Design review of a minibinder against an RCK N-terminal domain-containing protein

The target was an RCK N-terminal domain-containing protein from Candidatus Magasanikbacteria.

Target sequence: MFLLPVFNFFGKDKYRQKEVKASKYDVWVFGYHRIGWKVCEALTEKNIHFAVVDFDPDSISKLKHRGVPAYFGDASDVEFLEQLPLQKSKMVISTLPEEDDQKTLIKHIRKKTKKTIIIANLYHVESLAELYGAGANYVMMPHLLGGNWISNVIKEKPWTRRTFHTLKKDQNEEMKLRYTVGTHLE

Starting binder sequence: NQIETDLSMLFTMLRRFLRRFRRARRENTRRSKESVRRVAPLAVRLIRSIQEIVREDERRNNSDESRRIRREARRILRIALRIIAIVLRLVAR

Structure prediction before any mutation:
């Protein structure tokens, strides 16, 4: 706790994050690693203009190398969010793991517009009502979606080693795409 | 300068880390403590990356300005590692 003043004094103005010079995009994606890369794959396939916001510097570096517009920042920092023209976009998709970060993001956008479509995500069901209450248009629940998916396999496919070998093969091909989103060089 | 750019990112990460630590002290919940722990690996990775950049810069650049930047970076990295270690120890059970 007493170390906070040392860091604030030592680097406050000199190492303050510089102003973000953000372009306008049709879609903003917050978070990349877990489900964000699949979202980015779909956006790339449809030739939609999008940008990624992430807090992992490695993700930002890799995305920029592949020609994907990427911005480093803390989604819970309203000062940072103010520098992004989120309200001018058609859609904002959050794959952030922290529910409080998502509430901050959603409320920030909703103070400025009700037109932008906001998709959030949720791992803990008790916050579902809070995310919709903040102004999300849809809340992805990856565990529910995964459960629905495997339930359909159980009901519709033969219970054979061949069925799951095919599914494994399809999965392997899909996972190869995780590292090709936005690629302009090989 | 790349060292200074990366230091700026590190300070952003440390501010988030300490904000989450303050919240974990207030709430004292498993979720709030795990939120603190999630930032640490990102910060440590960036620290290691800056250390490598500083070593490379030392071999290639002998200006007085570069020497000052490298000295400041090394001090900041030592302090950052200390803060991370202390905070993680305080949230551990």
């Amino acid at each position: 706790m007493f170390l906070l003043p040392v860091f604030n004094f030592f680097g406050k103005d000199k190492y303050r994050q510089k102003e973000v010079k953000a372009s306008k995009y049709d879609v903003w994606v917050f978070g990349y690693h877990r489900i964000g890369w699949k979202v980015c794959e779909a956006l790339t396939e449809k030739n939609i203009h999008f940008a990624v916001v992430d807090f992992d510097p490695d993700s930002i570096s890799k995305l920029k190398h592949r020609g994907v517009p990427a911005y480093f920042g803390d989604a819970s920092d309203v000062e940072f969010l103010e520098q992004l023209p989120l309200q001018k976009s058609k859609m904002v998709i959050s794959t952030l793991p922290e529910e409080d970060d998502q509430k901050t993001l959603i409320k920030h956008i909703r103070k400025k517009t009700k037109k932008t479509i906001i998709i959030a995500n949720l791992y803990h069901v008790e916050s579902l009502a809070e995310l919709y209450g903040a102004g999300a248009n849809y809340v992805m629940m990856p565990h529910l979606l995964g459960g629905n998916w495997i339930s359909n396999v159980i009901k519709e496919k033969p219970w054979t080693r061949r069925t799951f070998h095919t599914l494994k093969k399809d999965q392997n091909e899909e996972m190869k795409l995780r590292y090709t989103v936005g690629t302009h060089l090989e | 300068n790349q060292i200074e750019t990366d230091l700026s990112m590190l300070f952003t990460m440390l501010r988030r880390f300490l904000r989450r630590f303050r919240r974990a002290r207030r709430e004292n919940t498993r979720r709030s403590k795990e939120s603190v722990r999630r930032v640490a690996p990102l910060a440590v990775r960036l620290i290691r990356s800056i250390q490598e950049i500083v070593r490379e810069d030392e071999r290639r650049n002998n200006s007085d300005e570069s020497r000052r930047i490298r000295r400041e970076a090394r001090r900041i990295l030592r302090i950052a590692l200390r803060i991370i270690a202390i905070v993680l120890r305080l949230v551990a059970r």

All structures and effects on binding described here came from computational prediction, and none was measured in a laboratory.

1. When it came to mutating binder arginine 23 to tyrosine and isoleucine 79 to aspartate, predicted binding got far worse than in the starting design. Arg23, on helix 1, had formed a salt bridge with target Asp100, while Ile79, on helix 3, had no consistent target contact. The variant could not be placed reliably on the target, so its contacts were unknown. Losing the salt bridge or putting a charge at a hydrophobic position could each have been responsible. The starting design was retained.

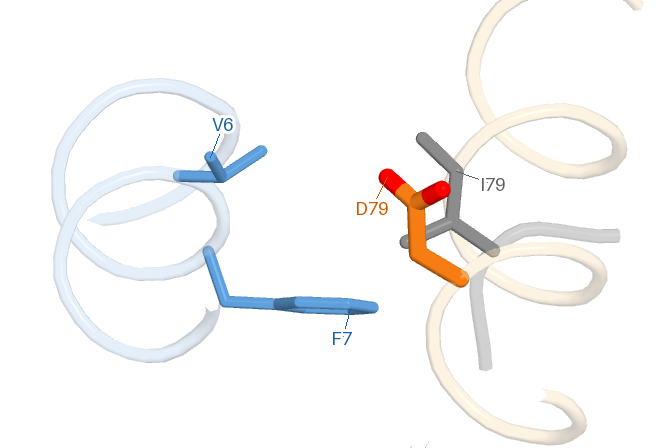
Binder isoleucine 79 to aspartate, overlaid on the earlier design's pose, with the old side chain in gray, the new one in orange, and target Val6 and Phe7 in blue. Each close-up shows one of several predicted models, with close polar atoms joined by dashes; the description keeps to bonds found in a majority of the models.

2. Predicted binding under serine 8 to lysine and isoleucine 79 to valine was roughly preserved. Binder Ser8 had rested against target Tyr15 and hydrogen-bonded to its backbone. Lys8 lost that bond and lay along target Tyr15, Arg16 and Gln17, with its positive charge near that of target Lys18. Binder Val79 met target Phe9 and Phe10. The added packing may have offset the lost bond and the repulsion. Neither mutation was kept.

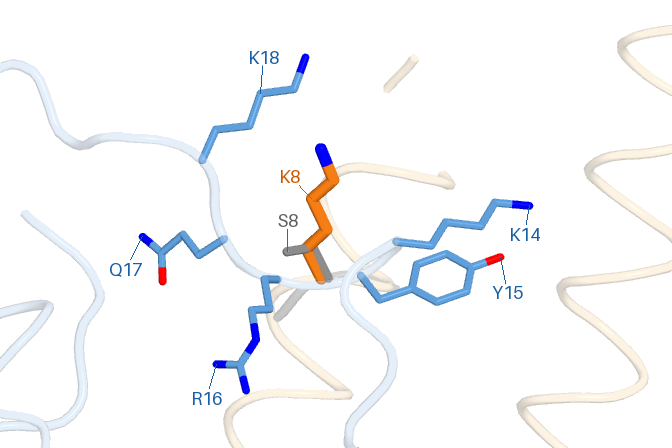
Binder serine 8 to lysine, beside target Lys14, Tyr15, Arg16, Gln17 and Lys18.

3. The variant with serine 8 to threonine and arginine 16 to lysine, assessed against the target, showed a large gain in predicted affinity. Binder Thr8 gave up the backbone hydrogen bond but touched target Gln17 as well as Tyr15. Binder Lys16 did what the arginine had done, lying against target Phe55 and Asp74 and forming salt bridges with Asp74 and Asp101. Elsewhere, binder Arg38 replaced Arg20 in packing against target Glu98, and binder Arg15 came near the like-charged target Arg16. These modest shifts did not explain so large a gain, and neither mutation could be credited alone. Both were carried forward in the new best design so far.

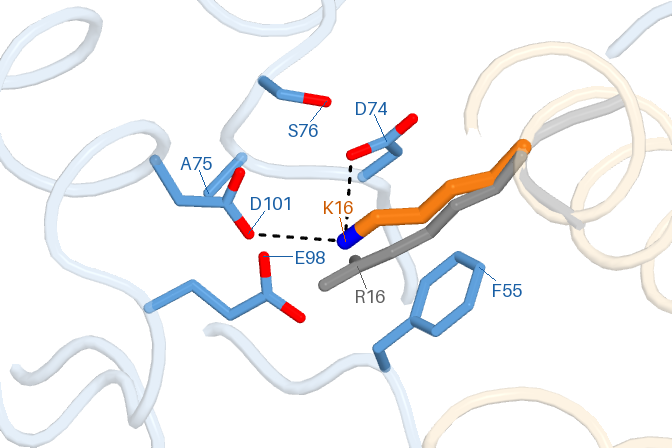
Binder arginine 16 to lysine, among target Phe55, Asp74, Ser76, Glu98 and Asp101.

4. The predicted outcome for arginine 20 to aspartate and arginine 82 to tyrosine, compared with the best design so far, was a wash. Binder Arg20 had formed salt bridges with target Glu98 and Asp101, whereas Asp20 made no lasting contact. Binder position 82 stayed clear of the target with either side chain, and binder Leu18 lost its contact with target Val6. The Arg20 salt bridges therefore appeared dispensable, perhaps because other basic binder residues served the same acidic patch. The variant was not adopted.

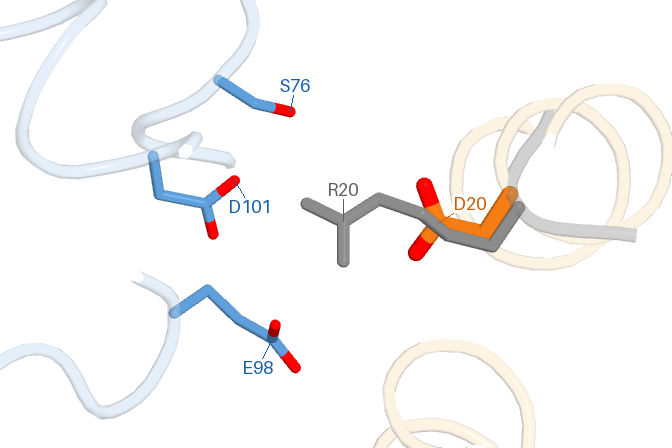
Binder arginine 20 to aspartate, with target Ser76, Glu98 and Asp101.

5. Mutating leucine 7 to proline and arginine 20 to tryptophan greatly weakened predicted affinity. No trustworthy bound arrangement emerged. Previously, binder Leu7 had leaned on target Tyr15, and binder Arg20 had paired with target Glu98 and Asp101. Proline lacks the backbone hydrogen that a helix uses for bonding, and position 20 had just tolerated a charge reversal, so distortion of helix 1 was the likelier cause. The bulky tryptophan could not be excluded, and both mutations were dropped.

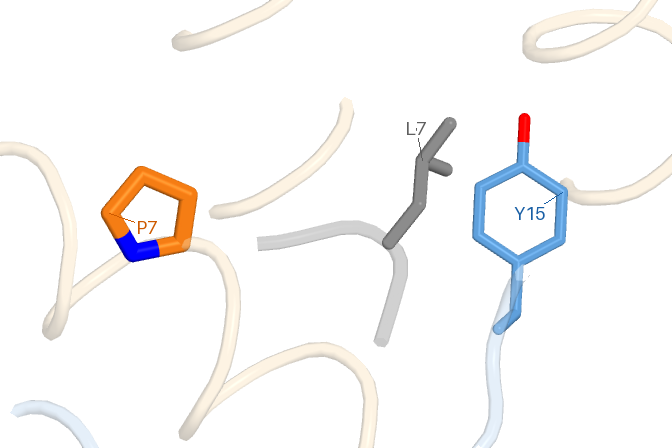
Binder leucine 7 to proline, overlaid on the earlier design's pose beside target Tyr15.

6. It seemed that methionine 13 to tyrosine and serine 35 to lysine, when placed in the best design so far, were unfavorable to predicted binding. Binder Tyr13 kept the methionine's contacts with target Phe55, Pro57 and Phe72 and added a hydrogen bond to the Phe55 backbone. On helix 2, Lys35 traded the serine's hydrogen bond to target Glu98 for a salt bridge with target Asp100. Binder Lys16 gained a hydrogen bond to target Ser76, but binder Arg38, Leu42 and Ile76 lost their packing against target Glu98, Asp56 and Phe9, respectively. The larger side chains may have gained polar contacts at the expense of overall fit. Neither was kept.

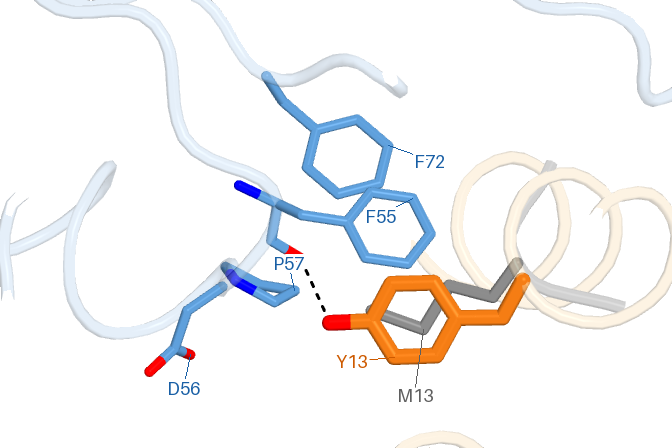
Binder methionine 13 to tyrosine, with target Phe55, Asp56, Pro57 and Phe72.

7. When it came to arginine 20 to asparagine and glutamate 72 to tyrosine, predicted binding stayed about where it was. Binder Asn20 only grazed target Glu98, again suggesting that the arginine's salt bridges were optional. Binder Tyr72 lost the glutamate's salt bridge with target Lys14 but still packed against and hydrogen-bonded to target Tyr15. Binder Leu7 and Thr8 lost their packing in that region. In possible compensation, binder Arg15 engaged the target's Tyr15 backbone and Arg16, and binder Lys16 bonded to target Ser76. The best design so far was unchanged.

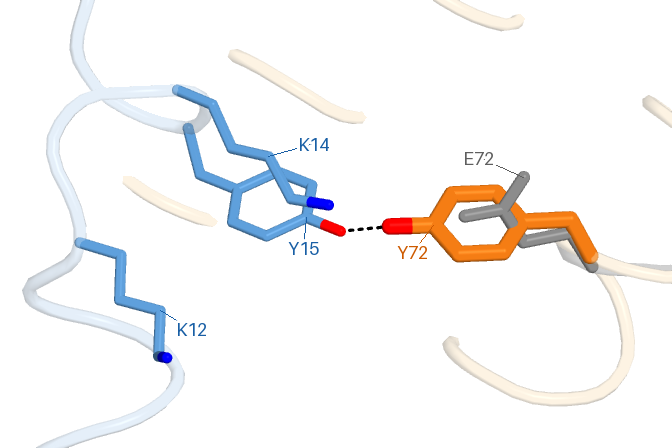
Binder glutamate 72 to tyrosine, near target Lys12, Lys14 and Tyr15.

8. Modelled binding under arginine 25 to phenylalanine and arginine 31 to lysine was severely impaired. Binder Arg25 had only brushed target Leu3, and binder Arg31 had been in marginal contact with target Glu99, His124 and Ser127. The variant had no dependable position on the target. Such light contacts did not explain the loss or show which mutation caused it, and the pair was set aside.

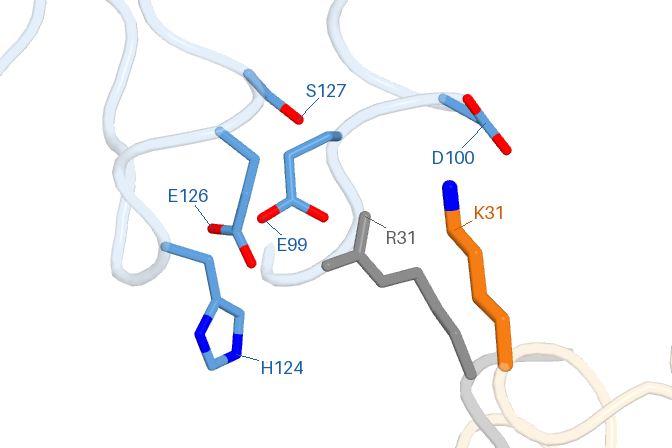
Binder arginine 31 to lysine, overlaid on the earlier design's pose near target Glu99, Asp100, His124 and Ser127.

9. The variant with glutamate 4 to arginine and leucine 7 to tyrosine showed a loss in computed affinity. Binder Glu4 had formed a salt bridge with target Lys14, whereas Arg4 hydrogen-bonded to that residue's backbone. Binder Tyr7 lay against target Tyr15 as the leucine had, but binder Thr8 and Glu72 stopped packing against Tyr15, and binder Leu18 left target Val6. The charge reversal, crowding by the new ring, or both may have been responsible. Neither mutation went forward.

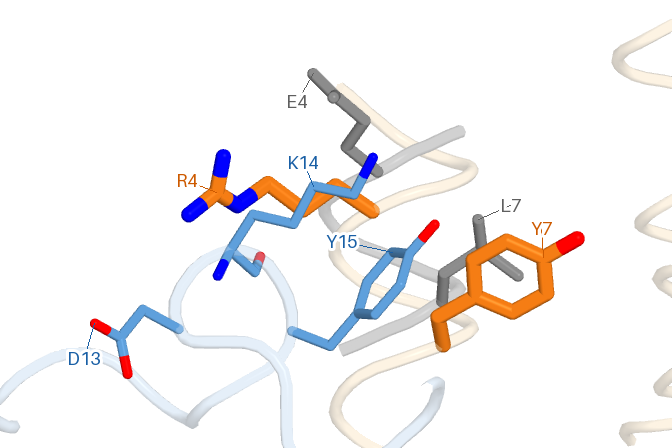
Binder glutamate 4 to arginine and leucine 7 to tyrosine, with target Asp13, Lys14 and Tyr15.

10. The predicted outcome for arginine 25 to tyrosine and serine 35 to histidine, relative to the best design so far, was a large loss. Binder Arg25 had been just within reach of target Leu3, and binder Ser35 had hydrogen-bonded to target Glu98. The new complex was too uncertain for its contacts to be read. Both an aromatic ring at position 25 and a larger side chain at position 35 had appeared in earlier losses, so either could have contributed. The variant was discarded.

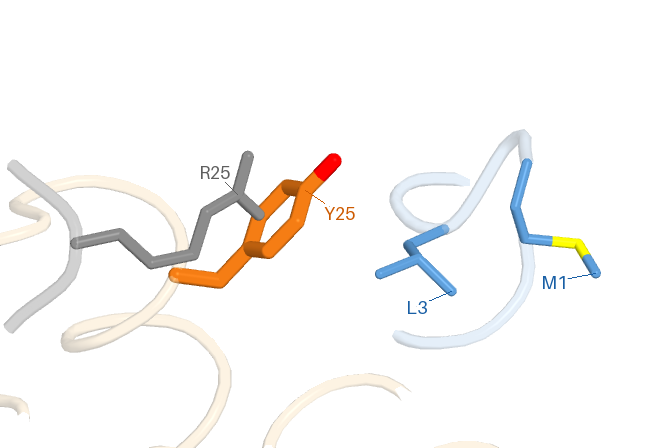
Binder arginine 25 to tyrosine, near target Met1 and Leu3.

11. Mutating arginine 15 to glutamate and glutamate 72 to isoleucine sharply weakened predicted affinity. Binder Arg15 had donated a hydrogen bond to the backbone of target Phe10, which a charged glutamate side chain cannot do, and Glu15 merely skimmed target Lys12. Binder Ile72 lost the salt bridge with target Lys14 and the hydrogen bond to target Tyr15, which it now scarcely reached. Binder Phe11, Leu14 and Leu18 also lost contact with target Phe9, Phe10 and Val6, respectively. New packing by binder Thr12 and Ile83, and removal of the like charge near target Arg16, apparently could not compensate. Both mutations were dropped.

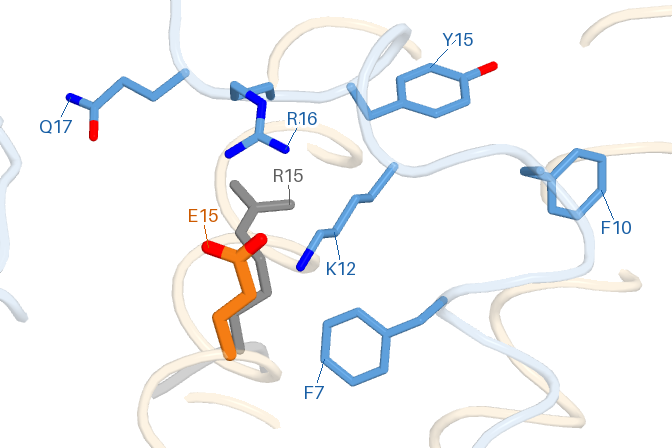
Binder arginine 15 to glutamate, among target Phe7, Phe10, Lys12, Tyr15 and Arg16.

12. Phenylalanine 21 to leucine and glutamate 72 to glutamine, placed in the best design so far, appeared strongly unfavorable to predicted binding. Binder Phe21 had rested on target Leu3, and binder Glu72 had held target Lys14 and Tyr15. No reliable binding mode was found for the variant. Because variant 7 had tolerated a neutral residue at position 72, lost charge alone was an unlikely explanation. A smaller hydrophobic side chain at position 21 or a poorer fit to target Tyr15 was more plausible. Neither mutation was kept.

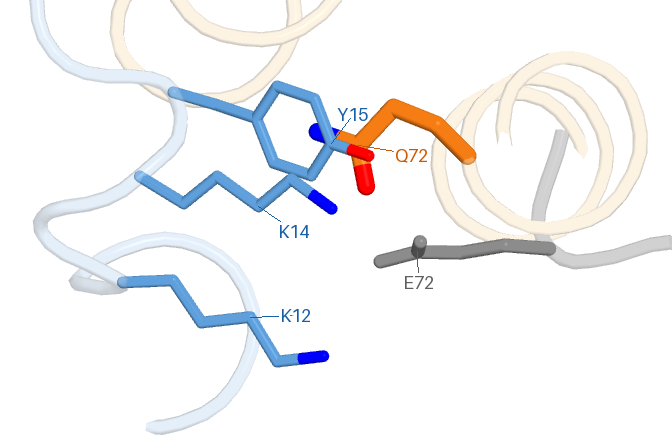
Binder glutamate 72 to glutamine, overlaid on the earlier design's pose with target Lys12, Lys14 and Tyr15.

13. With arginine 19 to asparagine and serine 35 to histidine, predicted binding got much worse. Binder Arg19 had formed a salt bridge with target Asp74, while the shorter, neutral Asn19 made no stable contact. Binder His35 touched target Glu98 without the serine's hydrogen bond, binder Arg38 stopped packing against Glu98, and the binder shifted on the target. The lost salt bridge may have mattered, but every replacement of Ser35 had also accompanied a loss, so the cause remained unresolved. The variant was not adopted.

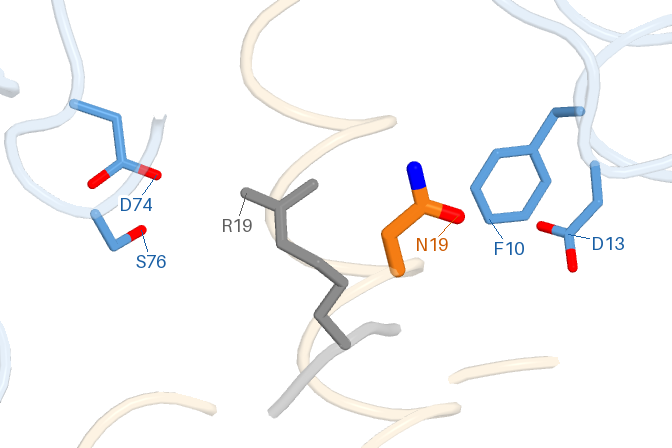
Binder arginine 19 to asparagine, with target Phe10, Asp13, Asp74 and Ser76.

14. Computed binding under methionine 9 to leucine and phenylalanine 11 to isoleucine was greatly impaired. Binder Leu9 kept the contact with target Phe72 but lost Pro57, and binder Ile11 kept target Phe10 and Tyr15 but lost Phe9. Binder Leu18 and Arg22 also came away from target Val6 and Phe7, although binder Arg20, Phe21 and Arg75 gained packing. Both replacements were still hydrophobic, which suggested that reach and shape mattered at one or both positions. They were not carried forward.

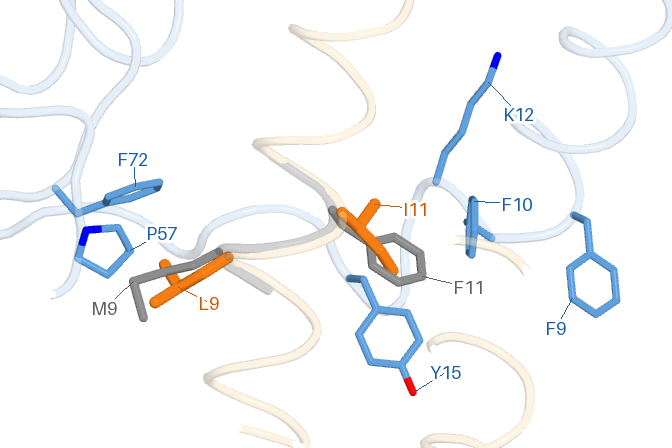
Binder phenylalanine 11 to isoleucine and methionine 9 to leucine, with target Phe9, Phe10, Tyr15, Pro57 and Phe72.

15. The variant with leucine 14 to methionine and arginine 31 to lysine showed a gain in predicted affinity. Binder Met14 sat against target Phe10, as the leucine had. Binder Lys31 turned the arginine's glancing contact with target Glu99 into a salt bridge, and binder Arg20 added a hydrogen bond to target Ser76. The salt bridge was a plausible source of the gain, although the flexible methionine could also have fitted better. Since Lys31 was tolerated here, Phe25 became the likelier cause of the loss in variant 8. Both mutations were kept.

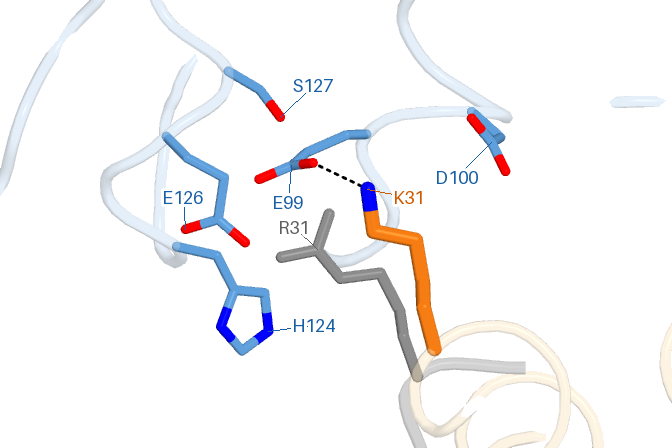
Binder arginine 31 to lysine, near target Glu99, Asp100, His124, Glu126 and Ser127.

Variant 15 was the best design overall, combining serine 8 to threonine, leucine 14 to methionine, arginine 16 to lysine and arginine 31 to lysine. Its predicted binding was far better than that of the starting design, and its interface was modelled with confidence.

Final binder sequence: NQIETDLTMLFTMMRKFLRRFRRARRENTRKSKESVRRVAPLAVRLIRSIQEIVREDERRNNSDESRRIRREARRILRIALRIIAIVLRLVAR

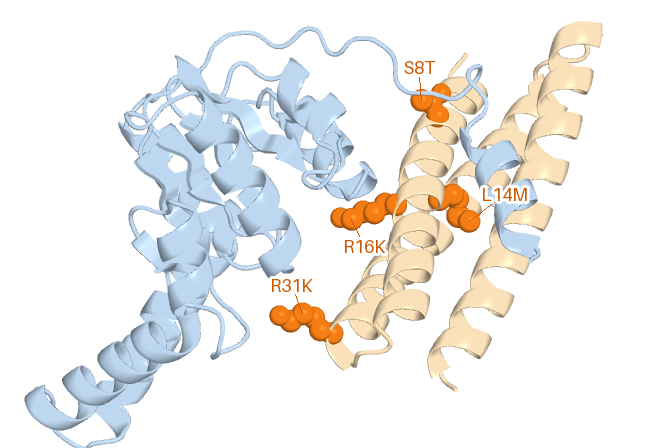
The whole final complex, with the target in pale blue, the binder in pale orange, and the side chains that differ from the start as orange spheres.

The predictions favored a binder whose helix 1 supplied most of the hydrophobic contact, using long or aromatic side chains. Binder Met9 and Met13 together covered the target's Phe55, Pro57 and Phe72 patch. Binder Phe11, Met14, Leu18 and Phe21, supported by Ile76, Ile79 and Ile83 on helix 3, lined the target's nonpolar N-terminal helix. Binder Leu7, Thr8 and Glu72 gathered around target Tyr15, and position 72 appeared to need a side chain that could both pack and hydrogen-bond there, as glutamate and tyrosine did.

Opposite the target's acidic surface, the predictions favored positive charge. Binder Lys16 and Arg19 paired with target Asp74, while binder Arg23, Lys31 and Arg38 paired with target Asp100, Glu99 and Glu98, respectively, and binder Arg45 with target Asp56 and Asp58. The favored designs also kept a long hydrogen-bond donor at binder position 15 and a small one at 35, whereas position 20 tolerated aspartate or asparagine.

The predictions disfavored binder variants with proline in helix 1, aspartate at 79, aromatic rings at 7, 13 or 25, larger residues at 35, reversed charges at 4 or 15, lost charges at 19 or 23, or shorter hydrophobic side chains at 9, 11 or 21. Because mutations were always made in pairs, each of these preferences remained an inference.